# Mutating a minibinder against Zingipain-2

The target is Zingipain-2: DDLPDSIDWRENGAVVPVKNQGGCGSCWAFSTVAAVEGINQIVTGDLISLSEQQLVDCTTANHGCRGGWMNPAFQFIVNNGGINSEETYPYRGQDGICNSTVNAPVVSIDSYENVPSHNEQSLQKAVANQPVSVTMDAAGRDFQLYRSGIFTGSCNISANHALTVVGYGTENDKDFWIVKNSWGKNWGESGYIRAERNIENPDGKCGITRFASYPVKKGTN

The starting binder is an 87-residue miniprotein: DELEELIEDAQEAIKKGDFYDILYYLEKVASEIYLEEELDEDVEEQIEELHSLQLDVHDFLFNETDETPEEMLEEAKRRFKKFLESR

Modelled complex:
Amino acid sequence: DDLPDSIDWRENGAVVPVKNQGGCGSCWAFSTVAAVEGINQIVTGDLISLSEQQLVDCTTANHGCRGGWMNPAFQFIVNNGGINSEETYPYRGQDGICNSTVNAPVVSIDSYENVPSHNEQSLQKAVANQPVSVTMDAAGRDFQLYRSGIFTGSCNISANHALTVVGYGTENDKDFWIVKNSWGKNWGESGYIRAERNIENPDGKCGITRFASYPVKKGTN
Amino acid sequence: DELEELIEDAQEAIKKGDFYDILYYLEKVASEIYLEEELDEDVEEQIEELHSLQLDVHDFLFNETDETPEEMLEEAKRRFKKFLESR
Repeated sequence: DDLPDSIDWRENGAVVPVKNQGGCGSCWAFSTVAAVEGINQIVTGDLISLSEQQLVDCTTANHGCRGGWMNPAFQFIVNNGGINSEETYPYRGQDGICNSTVNAPVVSIDSYENVPSHNEQSLQKAVANQPVSVTMDAAGRDFQLYRSGIFTGSCNISANHALTVVGYGTENDKDFWIVKNSWGKNWGESGYIRAERNIENPDGKCGITRFASYPVKKGTN
Repeated sequence: DELEELIEDAQEAIKKGDFYDILYYLEKVASEIYLEEELDEDVEEQIEELHSLQLDVHDFLFNETDETPEEMLEEAKRRFKKFLESR
């Protein structure tokens, strides 16, 4: 029942380096991949960089570079028997046709689950077990120009960007989430944002608790 | 304009009963209003209603809920119509 006061999945080797989605609105794919990369390392011990492009091309319920949700992307991975590595299905930063001839999954998941919304404690419980996919309002100036520190700038709760929570903690009595972005390492704190945690609004900072989900992996395959 | 096109897309998704597209275009409509309009009390309430509907459609699609597809579609239709009337 007791959750750790802090956790940082980067310290456990469960997080690949920050990637860059470029001009393609594929944040949902990067969020999905980071969560799957995380649970795979936690379960198998292997950190394998996985293919966002396969999700962009092949998750037909989503809209590729025009946006989408992590849930259909997790479901594609389940239905496809897994997902390719980044190396075997590399990122091109644009919409493509699902390439079944290169399909060679290296990581599988069994299902996905949603974190109960409007509840930062539920999100904390989920993150204590693994990296978790979330959405945030990232459209505002404060978020886009974020450099460092615990983000307390202006945002609403729009689900216009997808990211992955890889940890949480407290600094100088201020709680934060550690969130991996996909805008390259030059944004924020080496590609991460520490977002204020345990705020009054139950939707959380920038809506971070509205649409959180995570992959379920029971086996080592 | 961009908002009008997105609203038409949302209405078409509702007409078709395409819940994935309903969820998608609800976000696009809400984001367009948030980004392009002056946020007064009425506009904020409109956005909040869209966000509330998003949660319900998301739950319907991705969680176990008690609604039938027909019930959720009728609710989405009613609430989106109400949103349009508030504009």

All structures and binding effects described here are computed, and only experiments could confirm them.

1. The first mutant carries H58Y, in helix 3 of the binder, where histidine rests against target W69 and F211 and hydrogen-bonds to target N71. With H58Y in place, predicted binding rises. Tyrosine keeps these contacts and also reaches target N114, packing against it and forming a hydrogen bond. Its longer, hydroxyl-tipped side chain probably suits a site where aromatic rings lie beside polar amides. This mutant becomes the parent, the design on which mutations are made and judged until a better one replaces it.

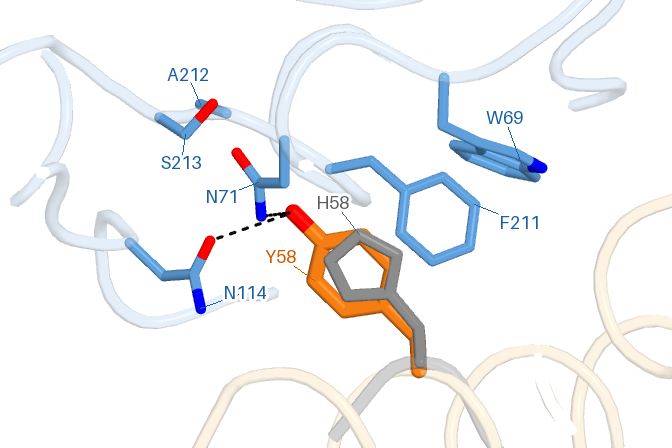
H58Y near target W69, N71, N114 and F211, with the old side chain in gray, the new one in orange and target residues in blue. Here and below, any dashes link polar atoms that lie close in one sampled model; some don't hold up in repeat predictions, and the text doesn't count them.

2. N63L changes a binder loop asparagine that touches and hydrogen-bonds to target N114. Predicted affinity following N63L decreases relative to the parent. Leucine still touches N114 but forms no hydrogen bond, and binder Y58 loses contact with target W69. A polar partner seems to suit the target amide better than a hydrocarbon of similar size.

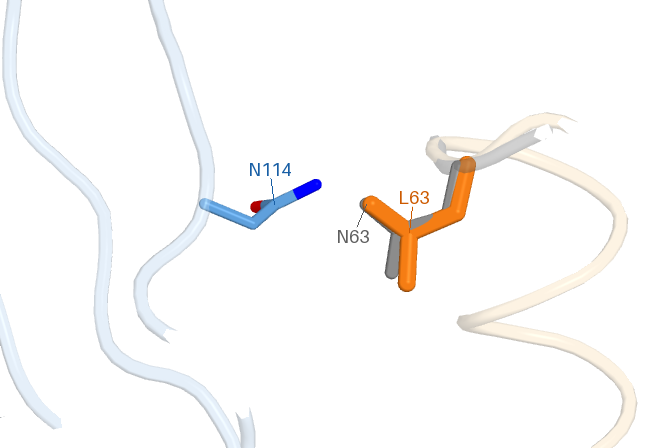
N63L beside target N114.

3. Q54K replaces a helix 3 glutamine that hydrogen-bonds to target R210 and lies against target F211. The mutation is predicted to strongly disfavor complex formation. The mutant cannot be placed reliably on the target, so its contacts are unknown. A long, positively charged side chain may be poorly tolerated so close to an arginine.

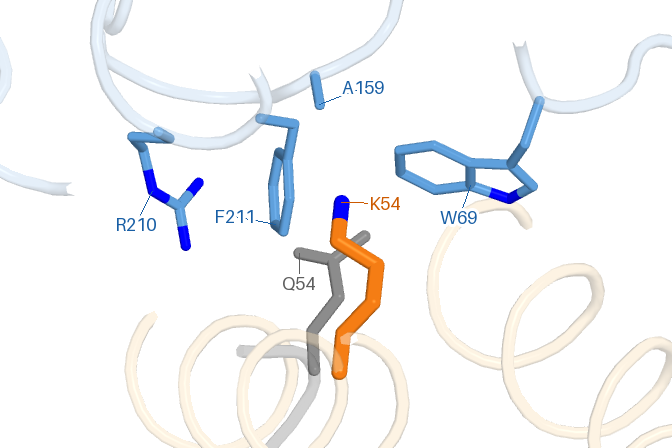
Q54K with target W69, A159, R210 and F211.

4. H51L alters a helix 3 histidine that packs against target I157 and R210 while its backbone hydrogen-bonds to R210. H51L is computed to be highly unfavorable for binding. Leucine keeps the I157 contact and the backbone bond but no longer packs against the arginine. New contacts from binder E27 to the backbone of target N160, and from binder Q54 to target W69, do not compensate. The flat, polar histidine ring is probably the better neighbor for R210.

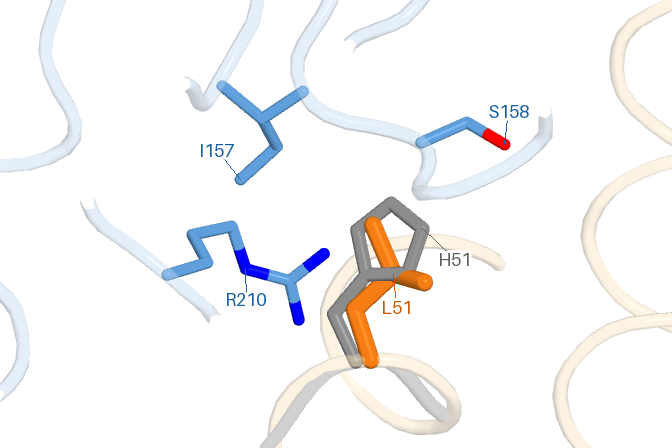
H51L with target I157, S158 and R210.

5. F62Y adds a hydroxyl to a helix 3 phenylalanine that contacts target N71, P72 and Y112 and bonds through its backbone to target N114. After F62Y, the binder is expected to bind about as before. The ring still meets N71 and Y112, although the P72 contact and the backbone bond disappear. Among other shifts, binder Y58 loses its hydrogen bond to target N71, and binder Y34 gains contact with target S158. Keeping an aromatic ring may be enough here. The parent retains F62.

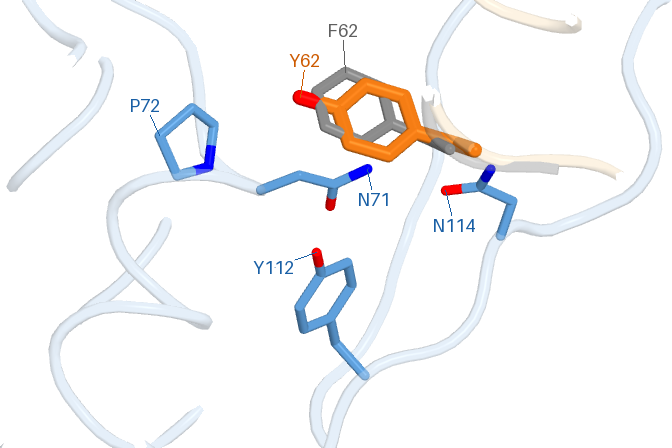
F62Y among target N71, P72, Y112 and N114.

6. S31Q lengthens a helix 2 residue that hydrogen-bonds to target S158. Relative to the parent, the mutation reduces predicted binding. Glutamine only grazes target S158 and N160. Nearby, binder Y34 loses its hydrogen bond to target D137 and binder L35 parts from target A139, suggesting that the larger side chain unsettles a close approach that serine allows.

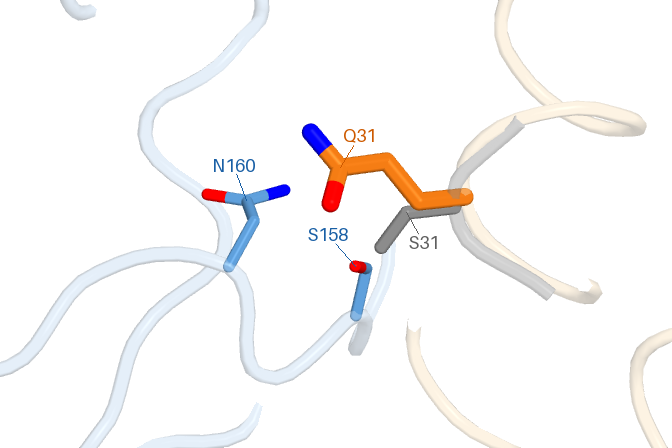
S31Q beside target S158 and N160.

7. F62L puts leucine in place of the binder ring that lies against target N71, P72 and Y112. With F62L in place, modelled binding falls sharply. Leucine touches only target N114, without the backbone hydrogen bond. Binder Y20 shifts from target A61 toward W69 and N71, and binder Y34 and L35 lose contacts as well. A branched aliphatic group apparently cannot cover the surface that a broad ring spans.

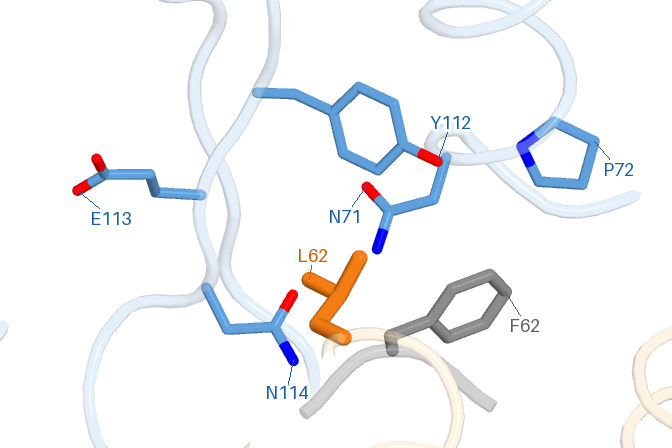
F62L with target N71, P72, Y112 and N114.

8. K28M changes a helix 2 lysine that hydrogen-bonds to the backbone of target R66. With the parent as reference, computed affinity decreases. Methionine finds no stable contact with the target, and packing is also lost between binder Y58 and target W69 and between binder N63 and target N114. Methionine has much of lysine's length but cannot donate a hydrogen bond, which probably accounts for the decline.

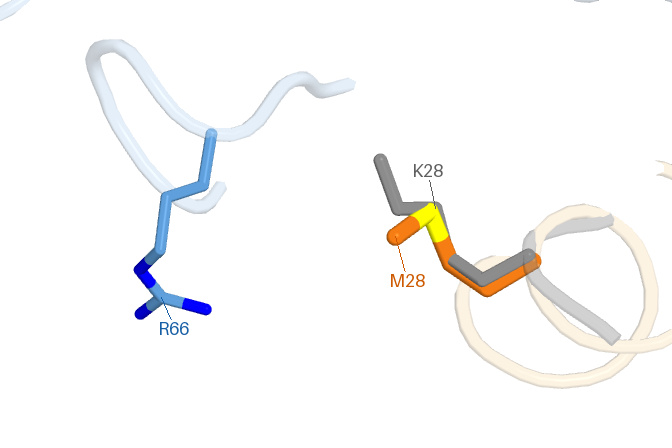
K28M beside target R66.

9. E27F replaces a helix 2 glutamate that hydrogen-bonds to target S158 and to the backbone of target A159, a residue it also packs against. The prediction is that E27F greatly disfavors complex formation. No dependable bound arrangement emerges. A plausible explanation is that a bulky, nonpolar ring cannot satisfy the polar groups that the carboxylate engages.

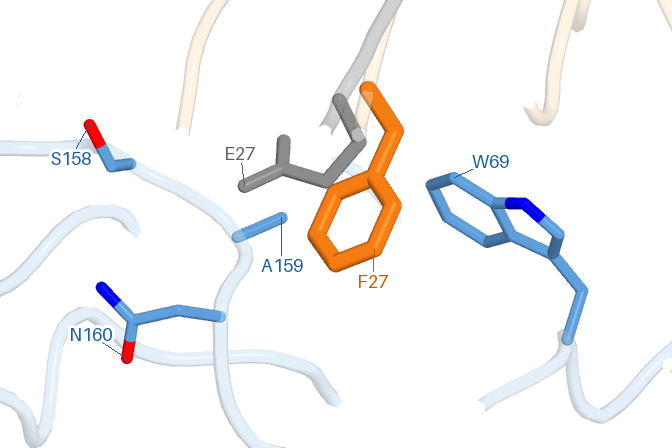
E27F with target W69, S158, A159 and N160.

10. Q54H introduces a ring where the binder's glutamine meets target R210 and F211. Q54H is predicted to be very unfavorable for binding. As with lysine, the modelled complex is too uncertain for contacts to be assigned. Histidine is usually uncharged, so repulsion alone is unlikely to explain both results, and space at this position may be limited.

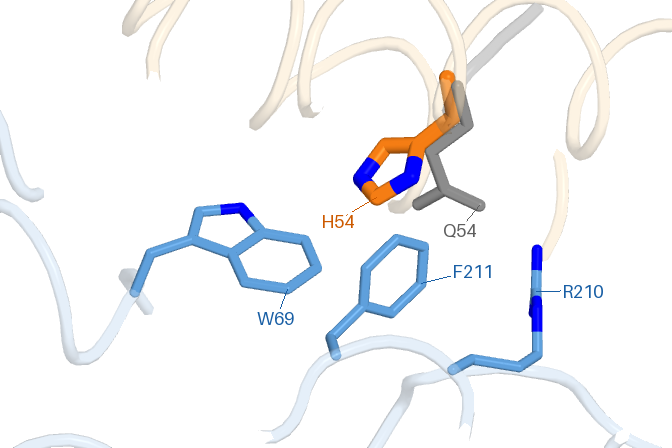
Q54H near target W69, R210 and F211.

11. Y58F removes the hydroxyl from the binder tyrosine, which packs against target W69, N114 and F211 and hydrogen-bonds to N71 and N114. After Y58F, the binder is expected to bind far more loosely. Phenylalanine keeps the same packing partners but loses the hydrogen bonds. Because the side chains differ only by the hydroxyl, this comparison points to polar bonding as a major part of tyrosine's contribution.

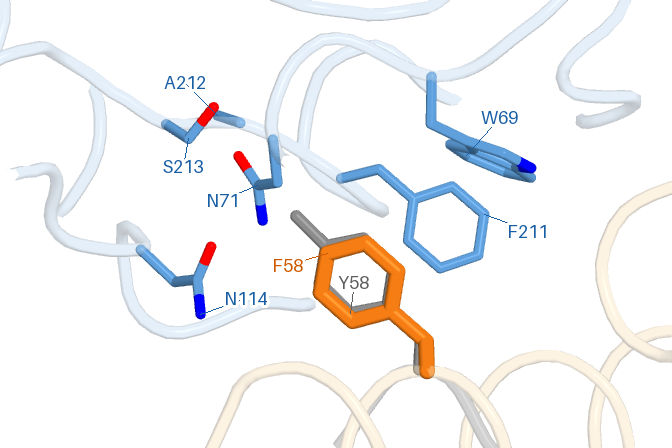
Y58F among target W69, N71, N114 and F211.

12. E27N shortens and neutralizes the binder glutamate that bonds to target S158 and the A159 backbone. Its computed effect, relative to the parent, is to reduce binding greatly. Asparagine keeps the backbone bond and touches target W69, but gives up the S158 bond and the packing on A159. Together with E27F, this suggests that the site needs glutamate's reach, its charge, or both.

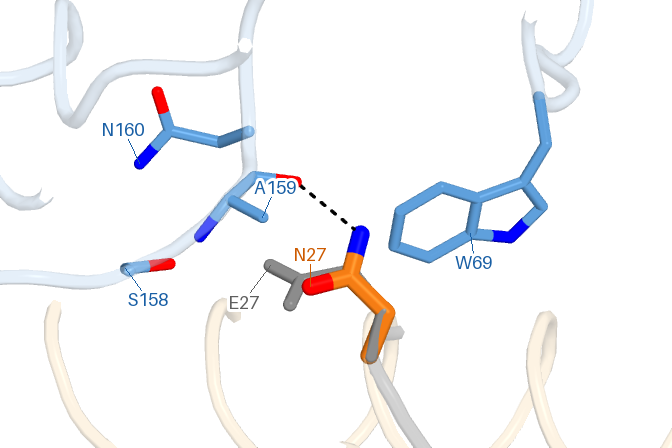
E27N with target W69, S158, A159 and N160.

13. Y58I substitutes isoleucine for the binder tyrosine that links the rings of target W69 and F211 with the amides of N71 and N114. In the model, Y58I strongly disfavors complex formation. The mutant has no trustworthy placement on the target. Isoleucine is shorter and has neither ring nor hydroxyl, so it probably serves neither side of this site well.

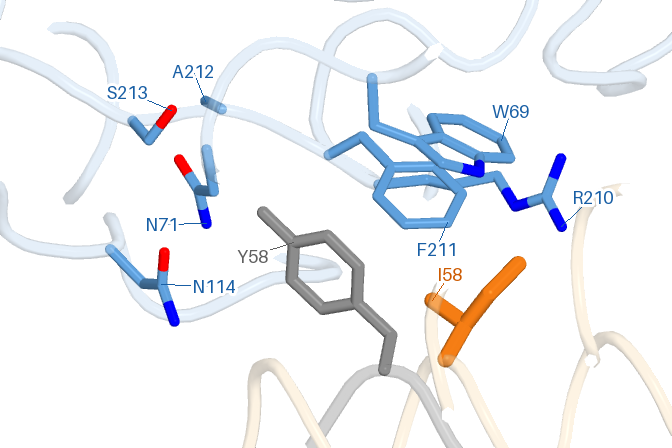
Y58I near target W69, N71, N114, R210 and F211.

14. Y58W places a larger ring at the same binder position, where tyrosine hydrogen-bonds to target N71 and N114. Y58W is predicted to be unfavorable for binding, though less so than Y58F or Y58I. Tryptophan packs against target W69, N114 and F211 without hydrogen bonding, and binder F62 loses its hold on target P72 and N114. Extra ring surface may partly offset the missing hydroxyl, at some cost to neighboring contacts.

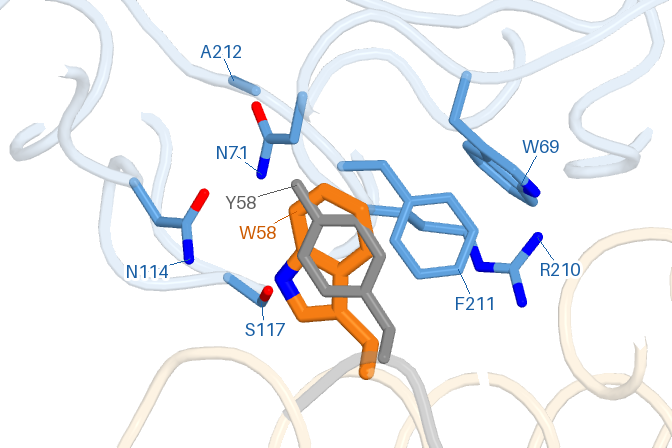
Y58W with target W69, N71, N114, S117 and F211.

15. Q54M exchanges the binder glutamine that contacts target R210 and F211 for a nonpolar residue of similar length. Following Q54M, predicted affinity drops below that of the parent. Methionine lies against target W69 and F211 but makes no bond to R210, and binder E27 loses its hydrogen bonds to target S158 and A159. The added hydrophobic contact seems to come at the expense of this glutamate.

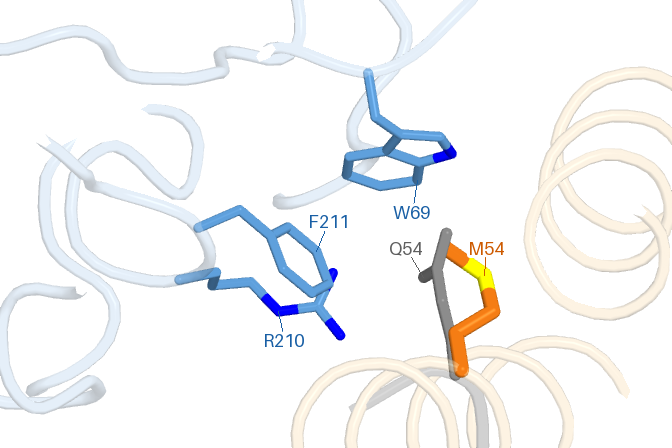
Q54M near target W69, R210 and F211.

16. F62I brings a β-branched side chain to the site where the binder's phenylalanine covers target N71, P72 and Y112. F62I is computed to be unfavorable for binding. Like leucine, isoleucine touches only target N114, and binder Y20 again moves from target A61 toward W69 and N71. The results at this position suggest a need for an aromatic ring, although the contacts do not clearly explain why isoleucine costs less than leucine.

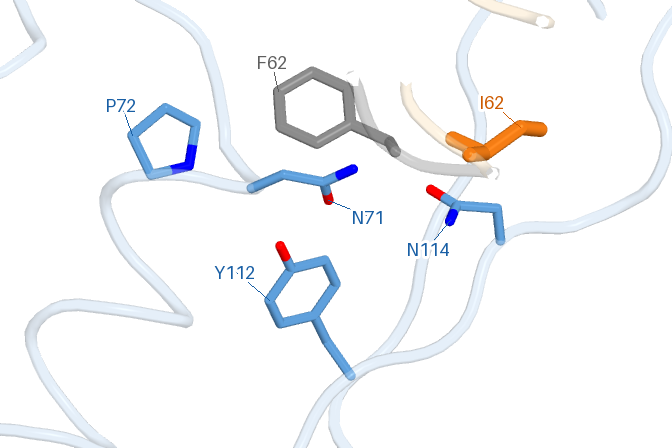
F62I among target N71, P72, Y112 and N114.

17. Q54G removes the binder side chain that hydrogen-bonds to target R210 and rests on target F211. After Q54G, the binder is predicted to bind more tightly. Glycine scarcely meets F211, but binder E27 now forms a salt bridge with target R210, giving up its bond to S158. The backbone of binder Y20 gains a hydrogen bond to target W69, and binder D21 packs against target H63, while binder Y24 loses packing on target H63 and R66. Glycine usually destabilizes a helix, but here the vacated space may let E27 and R210 pair, which glutamine, lysine, histidine and methionine could all obstruct. This mutant, carrying H58Y and Q54G, becomes the parent.

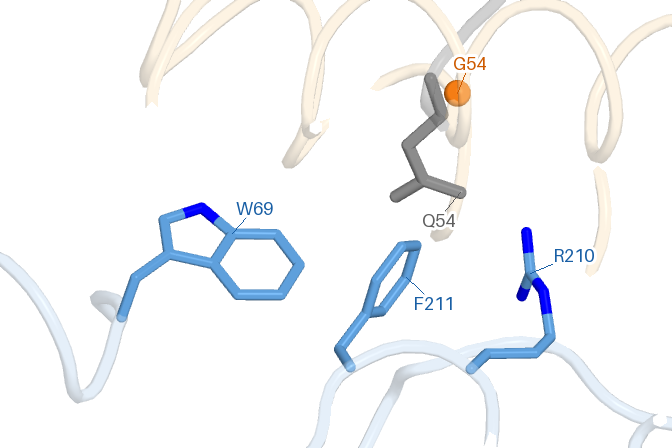
Q54G near target W69, R210 and F211.

18. L55D puts a negative charge in helix 3, where the parent's leucine touches target H118. Relative to the parent, the mutation improves predicted binding. Aspartate trades the H118 contact for a salt bridge with target R210. Binder Y20 and L23 gain packing on target W69 and F211, respectively, while binder Y58 stops packing against target N114 but keeps its hydrogen bond. The gain probably comes from placing another carboxylate beside the arginine. L55D is kept.

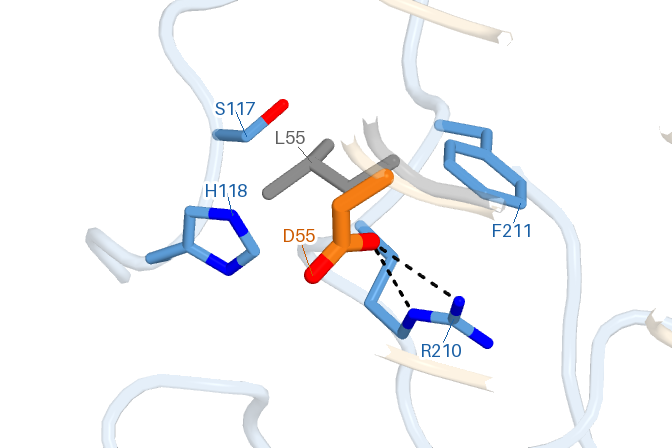
L55D with target S117, H118, R210 and F211.

The best design combines H58Y, Q54G and L55D. Its interface is modelled with confidence, and it is predicted to bind far better than the starting binder.

Its sequence is: DELEELIEDAQEAIKKGDFYDILYYLEKVASEIYLEEELDEDVEEQIEELHSLGDDVYDFLFNETDETPEEMLEEAKRRFKKFLESR

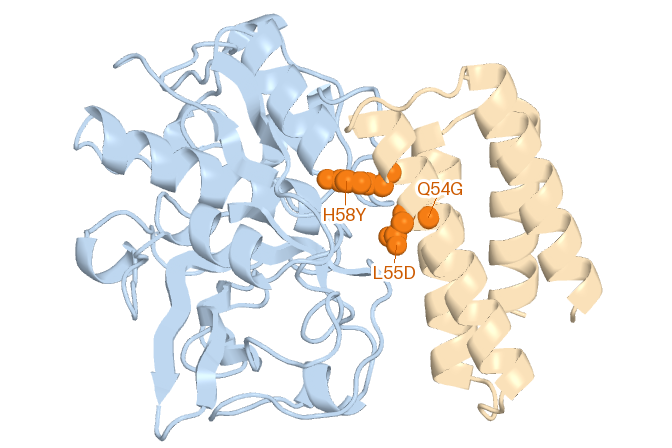
The whole final complex, with the target in pale blue, the binder in pale orange and the H58Y, Q54G and L55D sites as orange spheres.

The predictions favor a binder that surrounds target R210 with complementary groups: carboxylates at binder positions 27 and 55, and a histidine at 51 that packs against the arginine and target I157. Position 54 does best as glycine, apparently because it leaves room. Aspartate at 55 is tested only alongside that glycine and may depend on it.

Around target N71, N114 and F211, the predictions favor aromatic residues. Binder position 58 calls for tyrosine, with both ring and hydroxyl, whereas position 62 accepts phenylalanine or tyrosine. Serine at 31 and asparagine at 63 supply hydrogen bonds worth preserving. Lysine at 28 is preferred to methionine, although its contact is absent from the final model. Binder Y20, L23 and Y24 cover target W69, binder D21 engages target H63, and binder Y34 and L35 meet target N156 and A139, respectively, but no mutation tests these positions.

The changes to avoid, according to the predictions, are bulky side chains at binder position 54, aliphatic replacements for the rings at 51, 58 and 62, loss of the glutamate at 27 or the hydroxyl at 58, a long side chain at 31, and nonpolar substitutes for the hydrogen-bonding residues at 28 and 63.